# A minibinder for a CBS-domain protein, mutation by mutation

The target is a signal transduction protein with CBS domains from Gammaproteobacteria.

Target sequence: MESIKVADYMHRKIVTLSPKMTLTGALKVLLDNQLTGAPVVDAHGMLAGFISEQDMIKRLLSASYHNSEFSYVSDLMRTEVLTVAPDDSVVEIAQMMAQQKPKIYPVCLDDRVVGIIDRHDIMRAIYNHLSKNHNVI

Starting binder sequence: SSFYRELLKKYNLGLTEEEKKEVVELLEKYKDYFTKEEADDFFKNFYLDMIESGYTEERREFYARNFMRNLKRFIRRMIEKKEAQ

This is the structural model for those sequences.
Amino acid sequence: MESIKVADYMHRKIVTLSPKMTLTGALKVLLDNQLTGAPVVDAHGMLAGFISEQDMIKRLLSASYHNSEFSYVSDLMRTEVLTVAPDDSVVEIAQMMAQQKPKIYPVCLDDRVVGIIDRHDIMRAIYNHLSKNHNVI
Amino acid sequence: SSFYRELLKKYNLGLTEEEKKEVVELLEKYKDYFTKEEADDFFKNFYLDMIESGYTEERREFYARNFMRNLKRFIRRMIEKKEAQ
């Protein structure tokens, strides 16, 4: 199980947001792609931040949103972001997910976003491993 | 001793003493690019994210690696901000 790598189960087709994108534009991107969050990436492909649906809901309903009608992704995004690397163990990430809220993790090489992995991907990796061990019957 | 050592005491990030030494060295090297308040905010925001995401000692190395990644990103962001002024 320690040989199961993030790179083997991550999504390489990445939906990303731009710091200069409007909040309503970002919301449309998340809704159109059925995503609960997305990495924010600059013009060079480097991780700038992260936005989740939960963060967006809190900000869109707050009184400060009414005063910031032209708010941008860079105004809302988290700049401290938990990430994983392509060579990270899926098992280690699964252990973390067992006791915490579902998260989407950007997969990065030196802050360049190369993929995304979520709980569903982790569960798929675990299932495939278990299925190999039980396919005898 | 240093302000950054006090931040490491204030926000328990689960770092080893060797890791803390590395963090202080990086922050001292680039201290002219950010204020003490910006550094405190960075530590606080990462610490809150650790707690919200469910930190346990078993996961210490994951959070230590992520802290170093985020520290380097913070420093890069502060350098870019100052050089754009």
């Amino acid at each position: 199980m320690e040989s199961i790598k993030v790179a083997d189960y991550m999504h390489r087709k990445i939906v990303t947001l731009s710091p200069k994108m409007t909040l309503t534009g970002a919301l449309k991107v998340l809704l159109d792609n059925q995503l609960t969050g997305a990495p924010v990436v600059d013009a060079h492909g480097m991780l700038a931040g992260f936005i989740s649906e939960q963060d967006m809901i809190k900000r869109l309903l707050s009184a400060s949103y009414h005063n910031s009608e032209f708010s941008y992704v860079s105004d809302l995004m988290r700049t401290e972001v938990l990430t994983v690397a392509p060579d990270d163990s899926v098992v280690e990430i699964a252990q973390m997910m067992a006791q915490q809220k579902p998260k989407i993790y950007p997969v990065c090489l030196d802050d360049r976003v190369v993929g995304i992995i979520d709980r569903h991907d982790i569960m798929r990796a675990i299932y495939n491993h278990l299925s190999k061990n039980h396919n005898v019957i | 001793s240093s302000f950054y050592r006090e931040l490491l005491k204030k926000y328990n990030l689960g770092l080893t003493e060797e890791e803390k030494k590395e963090v202080v060295e990086l922050l001292e090297k680039y201290k002219d690019y950010f204020t003490k308040e910006e550094a405190d905010d960075f530590f606080k925001n990462f610490y809150l994210d650790m707690i919200e995401s469910g930190y346990t000692e078993e996961r210490r190395e994951f959070y230590a690696r992520n802290f170093m990644r985020n520290l380097k990103r913070f420093i890069r962001r502060m350098i870019e901000k100052k050089e754009a002024q």

Every structure and binding outcome here is computed rather than measured.

## Helix 4 of the binder

Trial 1 makes the mutation R76→E, and the predicted bond with the target is weaker than in the starting design. Binder R76, on helix 4, forms a salt bridge with target D111. Glutamate puts a negative charge beside that aspartate, probably turning attraction into repulsion. The starting design remains the parent sequence, the best so far and the basis for the next trial.

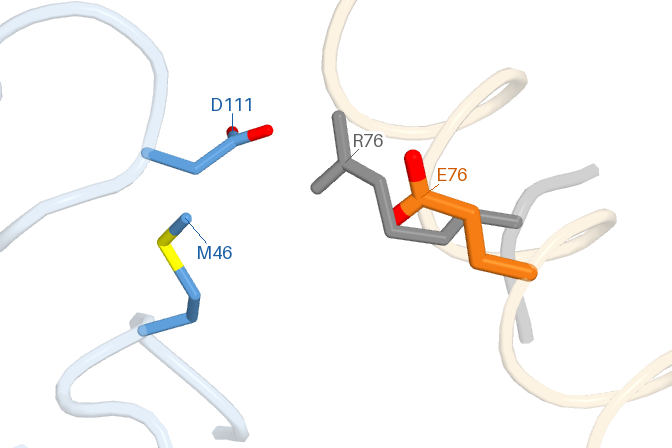
R76→E beside target M46 and D111, with the old side chain in gray, the new one in orange and target residues in blue. Each close-up shows one of several predicted models, with close polar atoms joined by dashes; some don't hold up in repeat predictions, and the text doesn't count them.

In trial 2, N66→D is predicted to make the binder stick far less tightly. Binder N66 rests against target L82 and hydrogen-bonds to the backbone of target T83. With aspartate, the binder cannot be placed reliably. One plausible reason is that asparagine can donate a hydrogen bond to a backbone carbonyl, whereas aspartate cannot, and its charge is costly to bury beside a leucine. N66 stays.

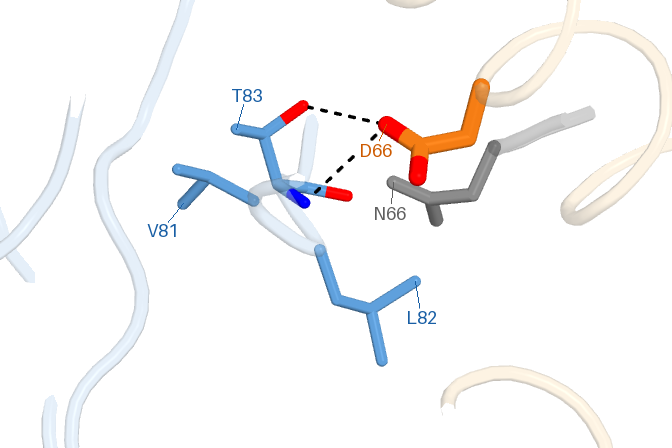
N66→D with target V81, L82 and T83.

Trial 3 tests R77→E, by the model's reckoning a far weaker binder than the parent sequence. Binder R77 lies against target T79 and pairs with target E80. The variant yields no dependable complex to inspect, but replacing that salt bridge with neighboring negative charges is a likely cause. The mutation is dropped.

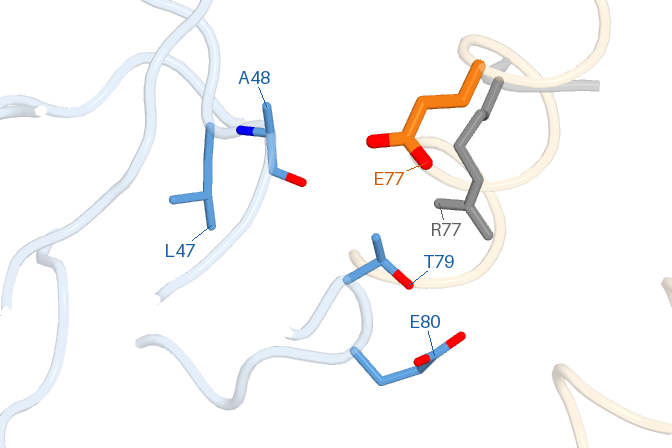
R77→E with target L47, A48, T79 and E80.

## Both binder helices and the loop between them

Trial 4 introduces L48→E on helix 3, and the model estimates that it boosts binding. Neither residue makes a consistent contact with the target. Elsewhere, binder D49 gains a salt bridge with target K103, while binder R69 loses its bridge with target D88. These shifts do not clearly explain the gain. E48 joins the parent sequence.

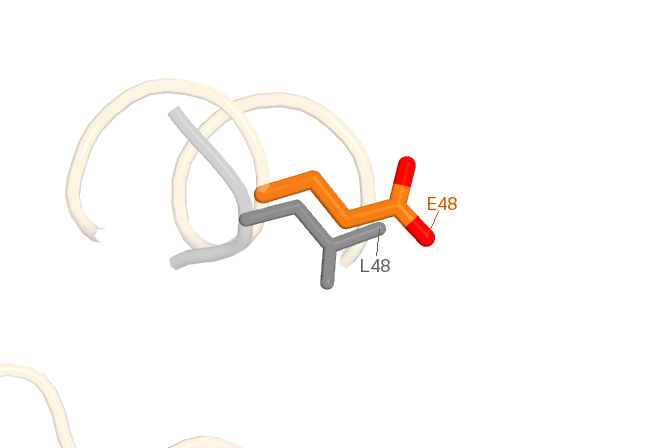
L48→E, with no target residue near enough to draw.

Trial 5 combines R59→F and N70→M, and the predicted bond with the target is far weaker than in the parent sequence. In the binder's loop, R59 touches target Q95 and M96 and hydrogen-bonds to the Q95 backbone. Phenylalanine touches both and target Q99, but cannot make that bond. On helix 4, binder N70 lies against target E80 and hydrogen-bonds to the backbone of target V81. Methionine likewise gives up the bond, while contacting target E80, V81 and L82.

Binder F46 and D49 also lose touch with target L82, although binder S53 and Y63 gain contacts. The added packing may be poor compensation for the backbone hydrogen bonds, but the loss cannot be assigned to either mutation alone. Neither is kept.

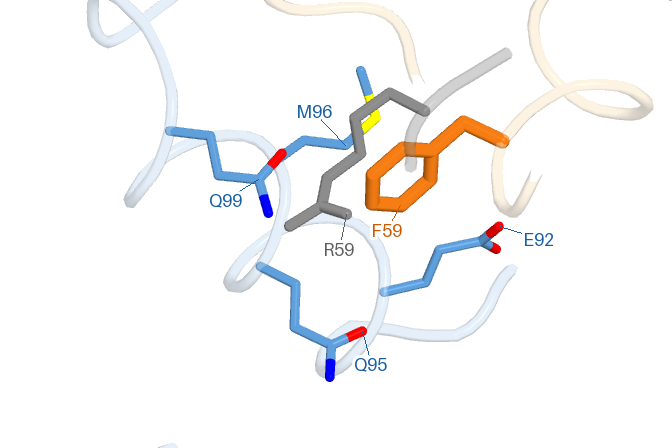
R59→F with target E92, Q95, M96 and Q99.

In trial 6, N45→R is predicted to make the binder stick more tightly. Binder N45, on helix 3, touches and hydrogen-bonds to target E80. Arginine keeps the contact and forms a salt bridge, while binder R59 gains a hydrogen bond to target Q99. Charge pairing may help in this particular parent sequence, though the shift in the loop could also contribute. R45 is carried forward.

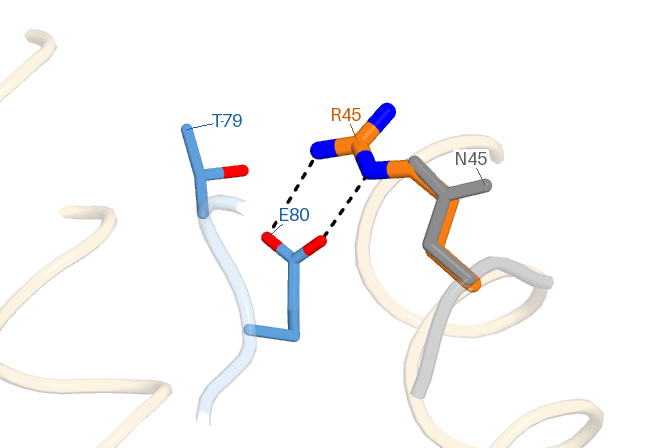
N45→R with target T79 and E80.

Trial 7 tests R69→E, by the model's reckoning about as good a binder as the parent sequence. Binder R69, on helix 4, hydrogen-bonds to the backbone of target T83, and glutamate also finds a hydrogen bond to T83. Binder R65 gains a salt bridge with target D88, while binder F46 and F62 lose some packing. The charge reversal may be tolerated because R69 has no salt bridge to lose in this parent sequence. With no clear gain, R69 stays.

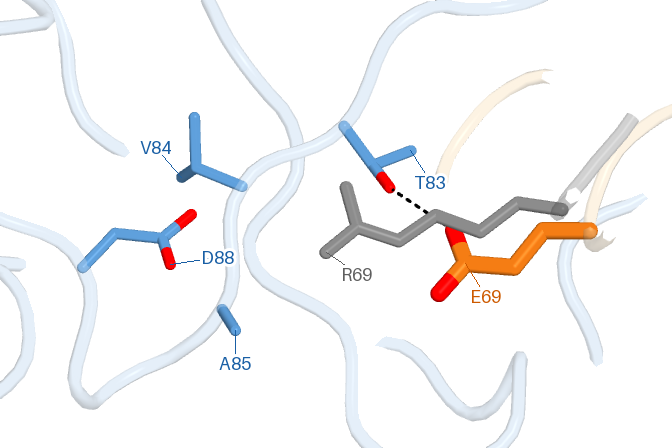
R69→E with target T83, V84, A85 and D88.

Trial 8 pairs F46→H with N66→E, and the model estimates that they greatly diminish binding. Binder F46 covers target E80 and L82, while binder N66 meets L82 and the backbone of target T83. The variant has no trustworthy placement, so its contacts are unknown. Histidine is more polar than phenylalanine, and glutamate, like the aspartate of trial 2, replaces a hydrogen-bond donor with a charge. Either could suit the nonpolar L82 poorly, and both are discarded.

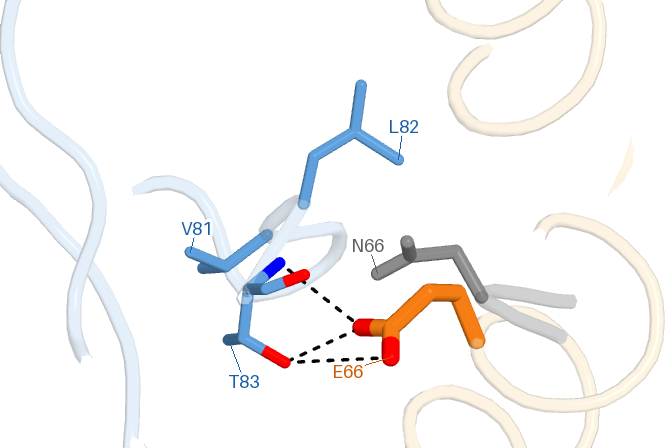
N66→E with target V81, L82 and T83.

Trial 9 combines D49→L and R59→N, and the predicted bond with the target is stronger than in the parent sequence. Binder D49 forms a salt bridge with target R78. Leucine instead settles against target E80, V81 and L82, and binder E52 takes over the pairing with R78. In the binder's loop, the shorter N59 keeps contact with target M96 but loses the packing and hydrogen bond to target Q99.

A reasonable inference is that L49 buries more nonpolar surface without leaving target R78 unpaired, although no variant separates the mutations. Both enter the parent sequence.

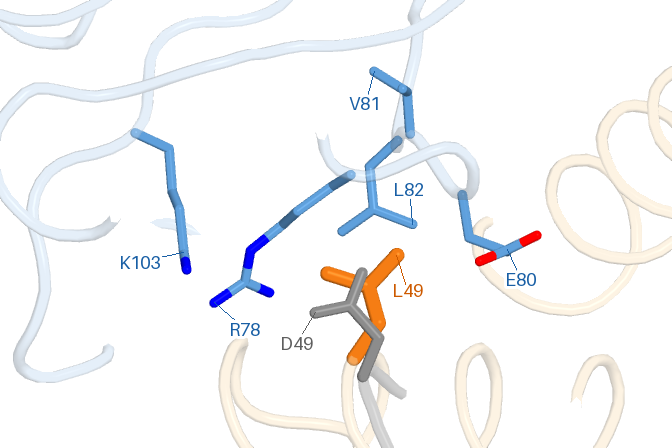
D49→L with target R78, E80, V81, L82 and K103.

In trial 10, S53→N is predicted to leave the binder sticking much as before. Binder S53, on helix 3, only grazes target L82, Q99 and K103. The larger asparagine makes fuller contact with target L82, K101 and P102, so touching more of the target is evidently no guarantee of a gain. S53 stays.

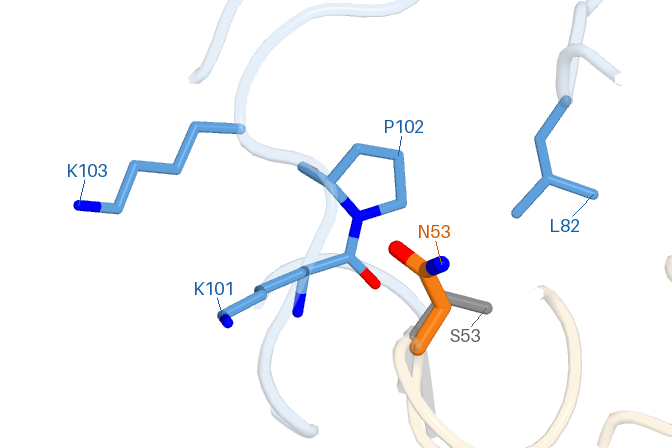
S53→N with target L82, K101, P102 and K103.

Trial 11 tests N59→S, which the model rates about level with the parent sequence. Binder N59 leans on target M96, whereas serine just brushes target M96 and Q100. This suggests that the loop residue's packing contributes little. N59 is retained.

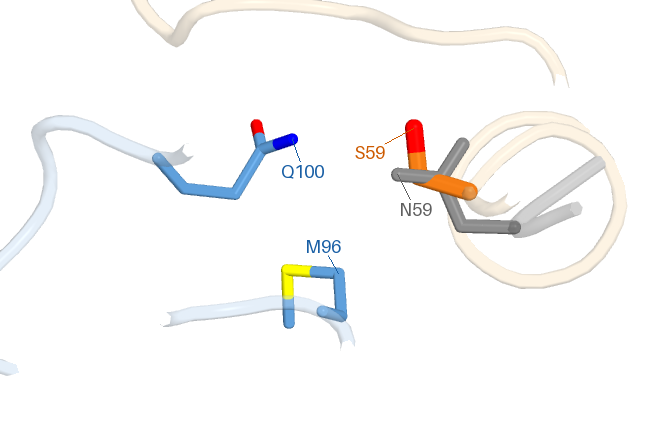
N59→S with target M96 and Q100.

Trial 12 pairs N59→L with N66→L, and the model estimates that they diminish binding. Binder L59 reaches target E92 and Q95 as well as M96. Binder L66 sits against target L82 and T83 but cannot make asparagine's backbone hydrogen bond. New contacts appear elsewhere, yet binder F46 and Y63 both lose their hold on target L82.

Every variant that replaces N66 fares worse, which points to the value of its amide, though only trial 2 changes that position alone. Neither leucine is kept.

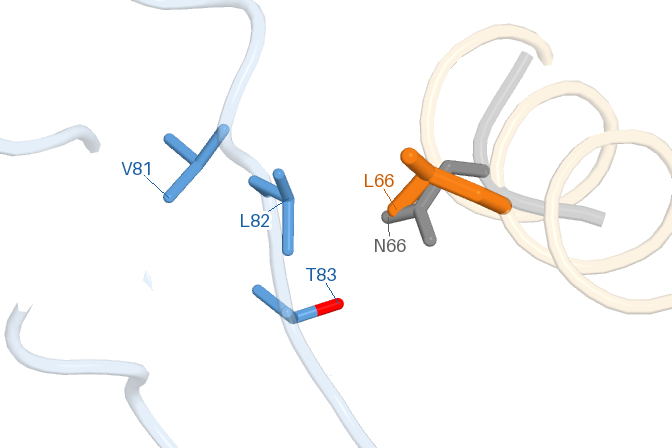
N66→L with target V81, L82 and T83.

## The rim of the interface and the surrounding surface

Trial 13 makes the mutation R65→A, and the predicted bond with the target is about as strong as in the parent sequence. Binder R65, on helix 4, pairs with target E92 in the starting design, but now only skims target D88 and E92. Alanine makes no lasting contact, and there is apparently little to lose. The parent sequence is unchanged.

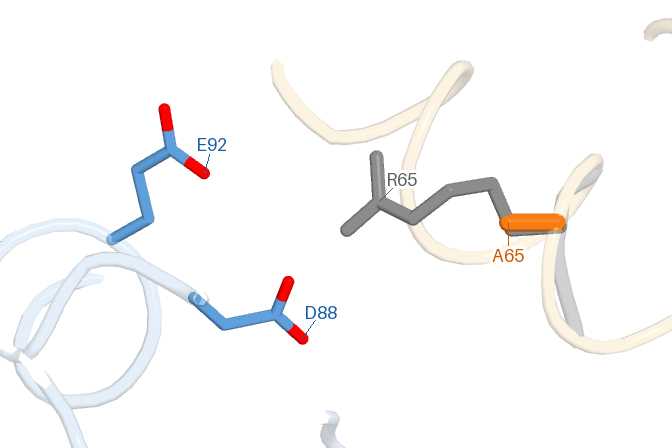
R65→A with target D88 and E92.

In trial 14, E83→L is predicted to leave the binder sticking about as tightly as before. Binder position 83 lies near the end of helix 4, where neither side chain steadily engages the target. Leucine presumably has no target surface to bury there, and E83 stays.

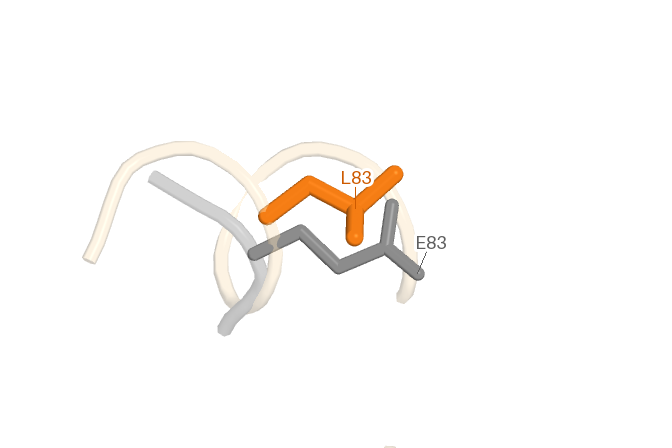
E83→L, with no target residue near enough to draw.

Trial 15 tests the reversion R45→N, by the model's reckoning about as good a binder as the parent sequence. Asparagine still touches target E80 but gives up the salt bridge. Since arginine helps in trial 6, its value seems to depend on the surrounding sequence, which now includes L49 and N59. The contacts do not establish why. R45 remains.

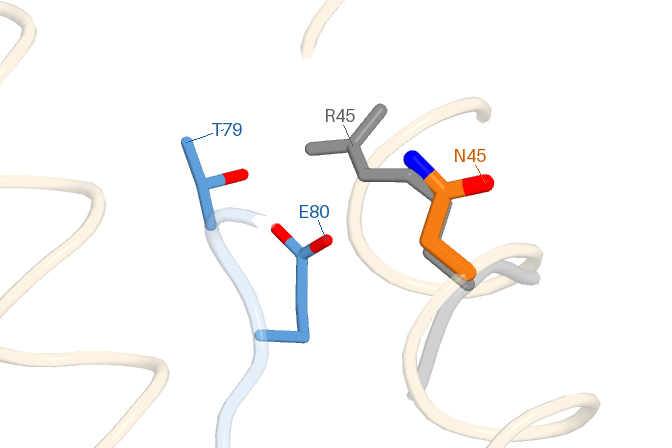
R45→N with target T79 and E80.

Trial 16 combines N12→D and E83→L, and the model estimates that binding is essentially unchanged. Neither binder position 12, in a loop, nor position 83 holds a contact with the target before or after mutation, which fits the result. Neither mutation is adopted.

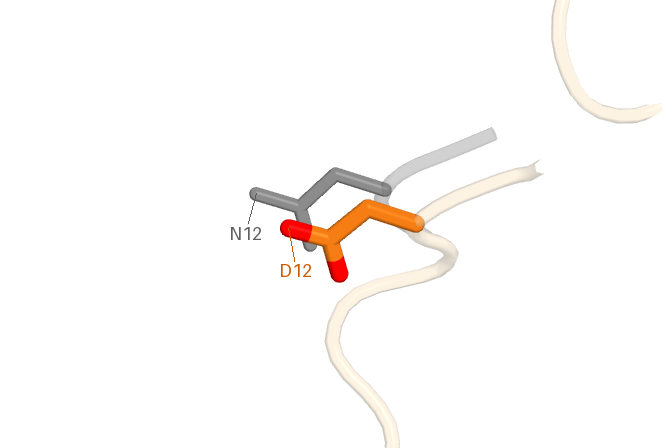
N12→D, with no target residue near enough to draw.

## The whole interface

The best design overall is the parent sequence established in trial 9. It carries N45→R, L48→E, D49→L and R59→N, and is predicted to bind far better than the start.

Final binder sequence: SSFYRELLKKYNLGLTEEEKKEVVELLEKYKDYFTKEEADDFFKRFYELMIESGYTEENREFYARNFMRNLKRFIRRMIEKKEAQ

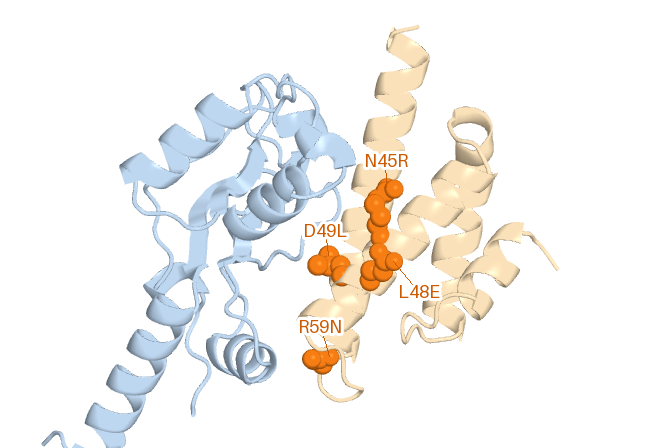
The final complex, with the target in pale blue, the binder in pale orange and side chains that differ from the start as orange spheres.

The predictions favor a binder whose helices 3 and 4 cover the target loop from R78 to V84. Target L82 suits nonpolar and aromatic partners, supplied by binder F46, L49, F62 and Y63. The neighboring target backbone suits neutral amides, with binder N66 bonding to T83 and, on less direct evidence of its value, binder N70 bonding to V81.

Around this center, the predictions favor complementary charges: binder R77 against target E80, binder R73 and R76 against target D111, and binder E52 against target R78. Binder R45 helps in one setting and is dispensable in another, and E48 is favored without a steady contact. Binder positions 12, 53, 59, 65, 69 and 83 tolerate at least some change.

The changes to avoid are acidic residues at binder positions 66, 76 and 77, and probably any trade of the backbone hydrogen bonds at 66 and 70 for nonpolar bulk.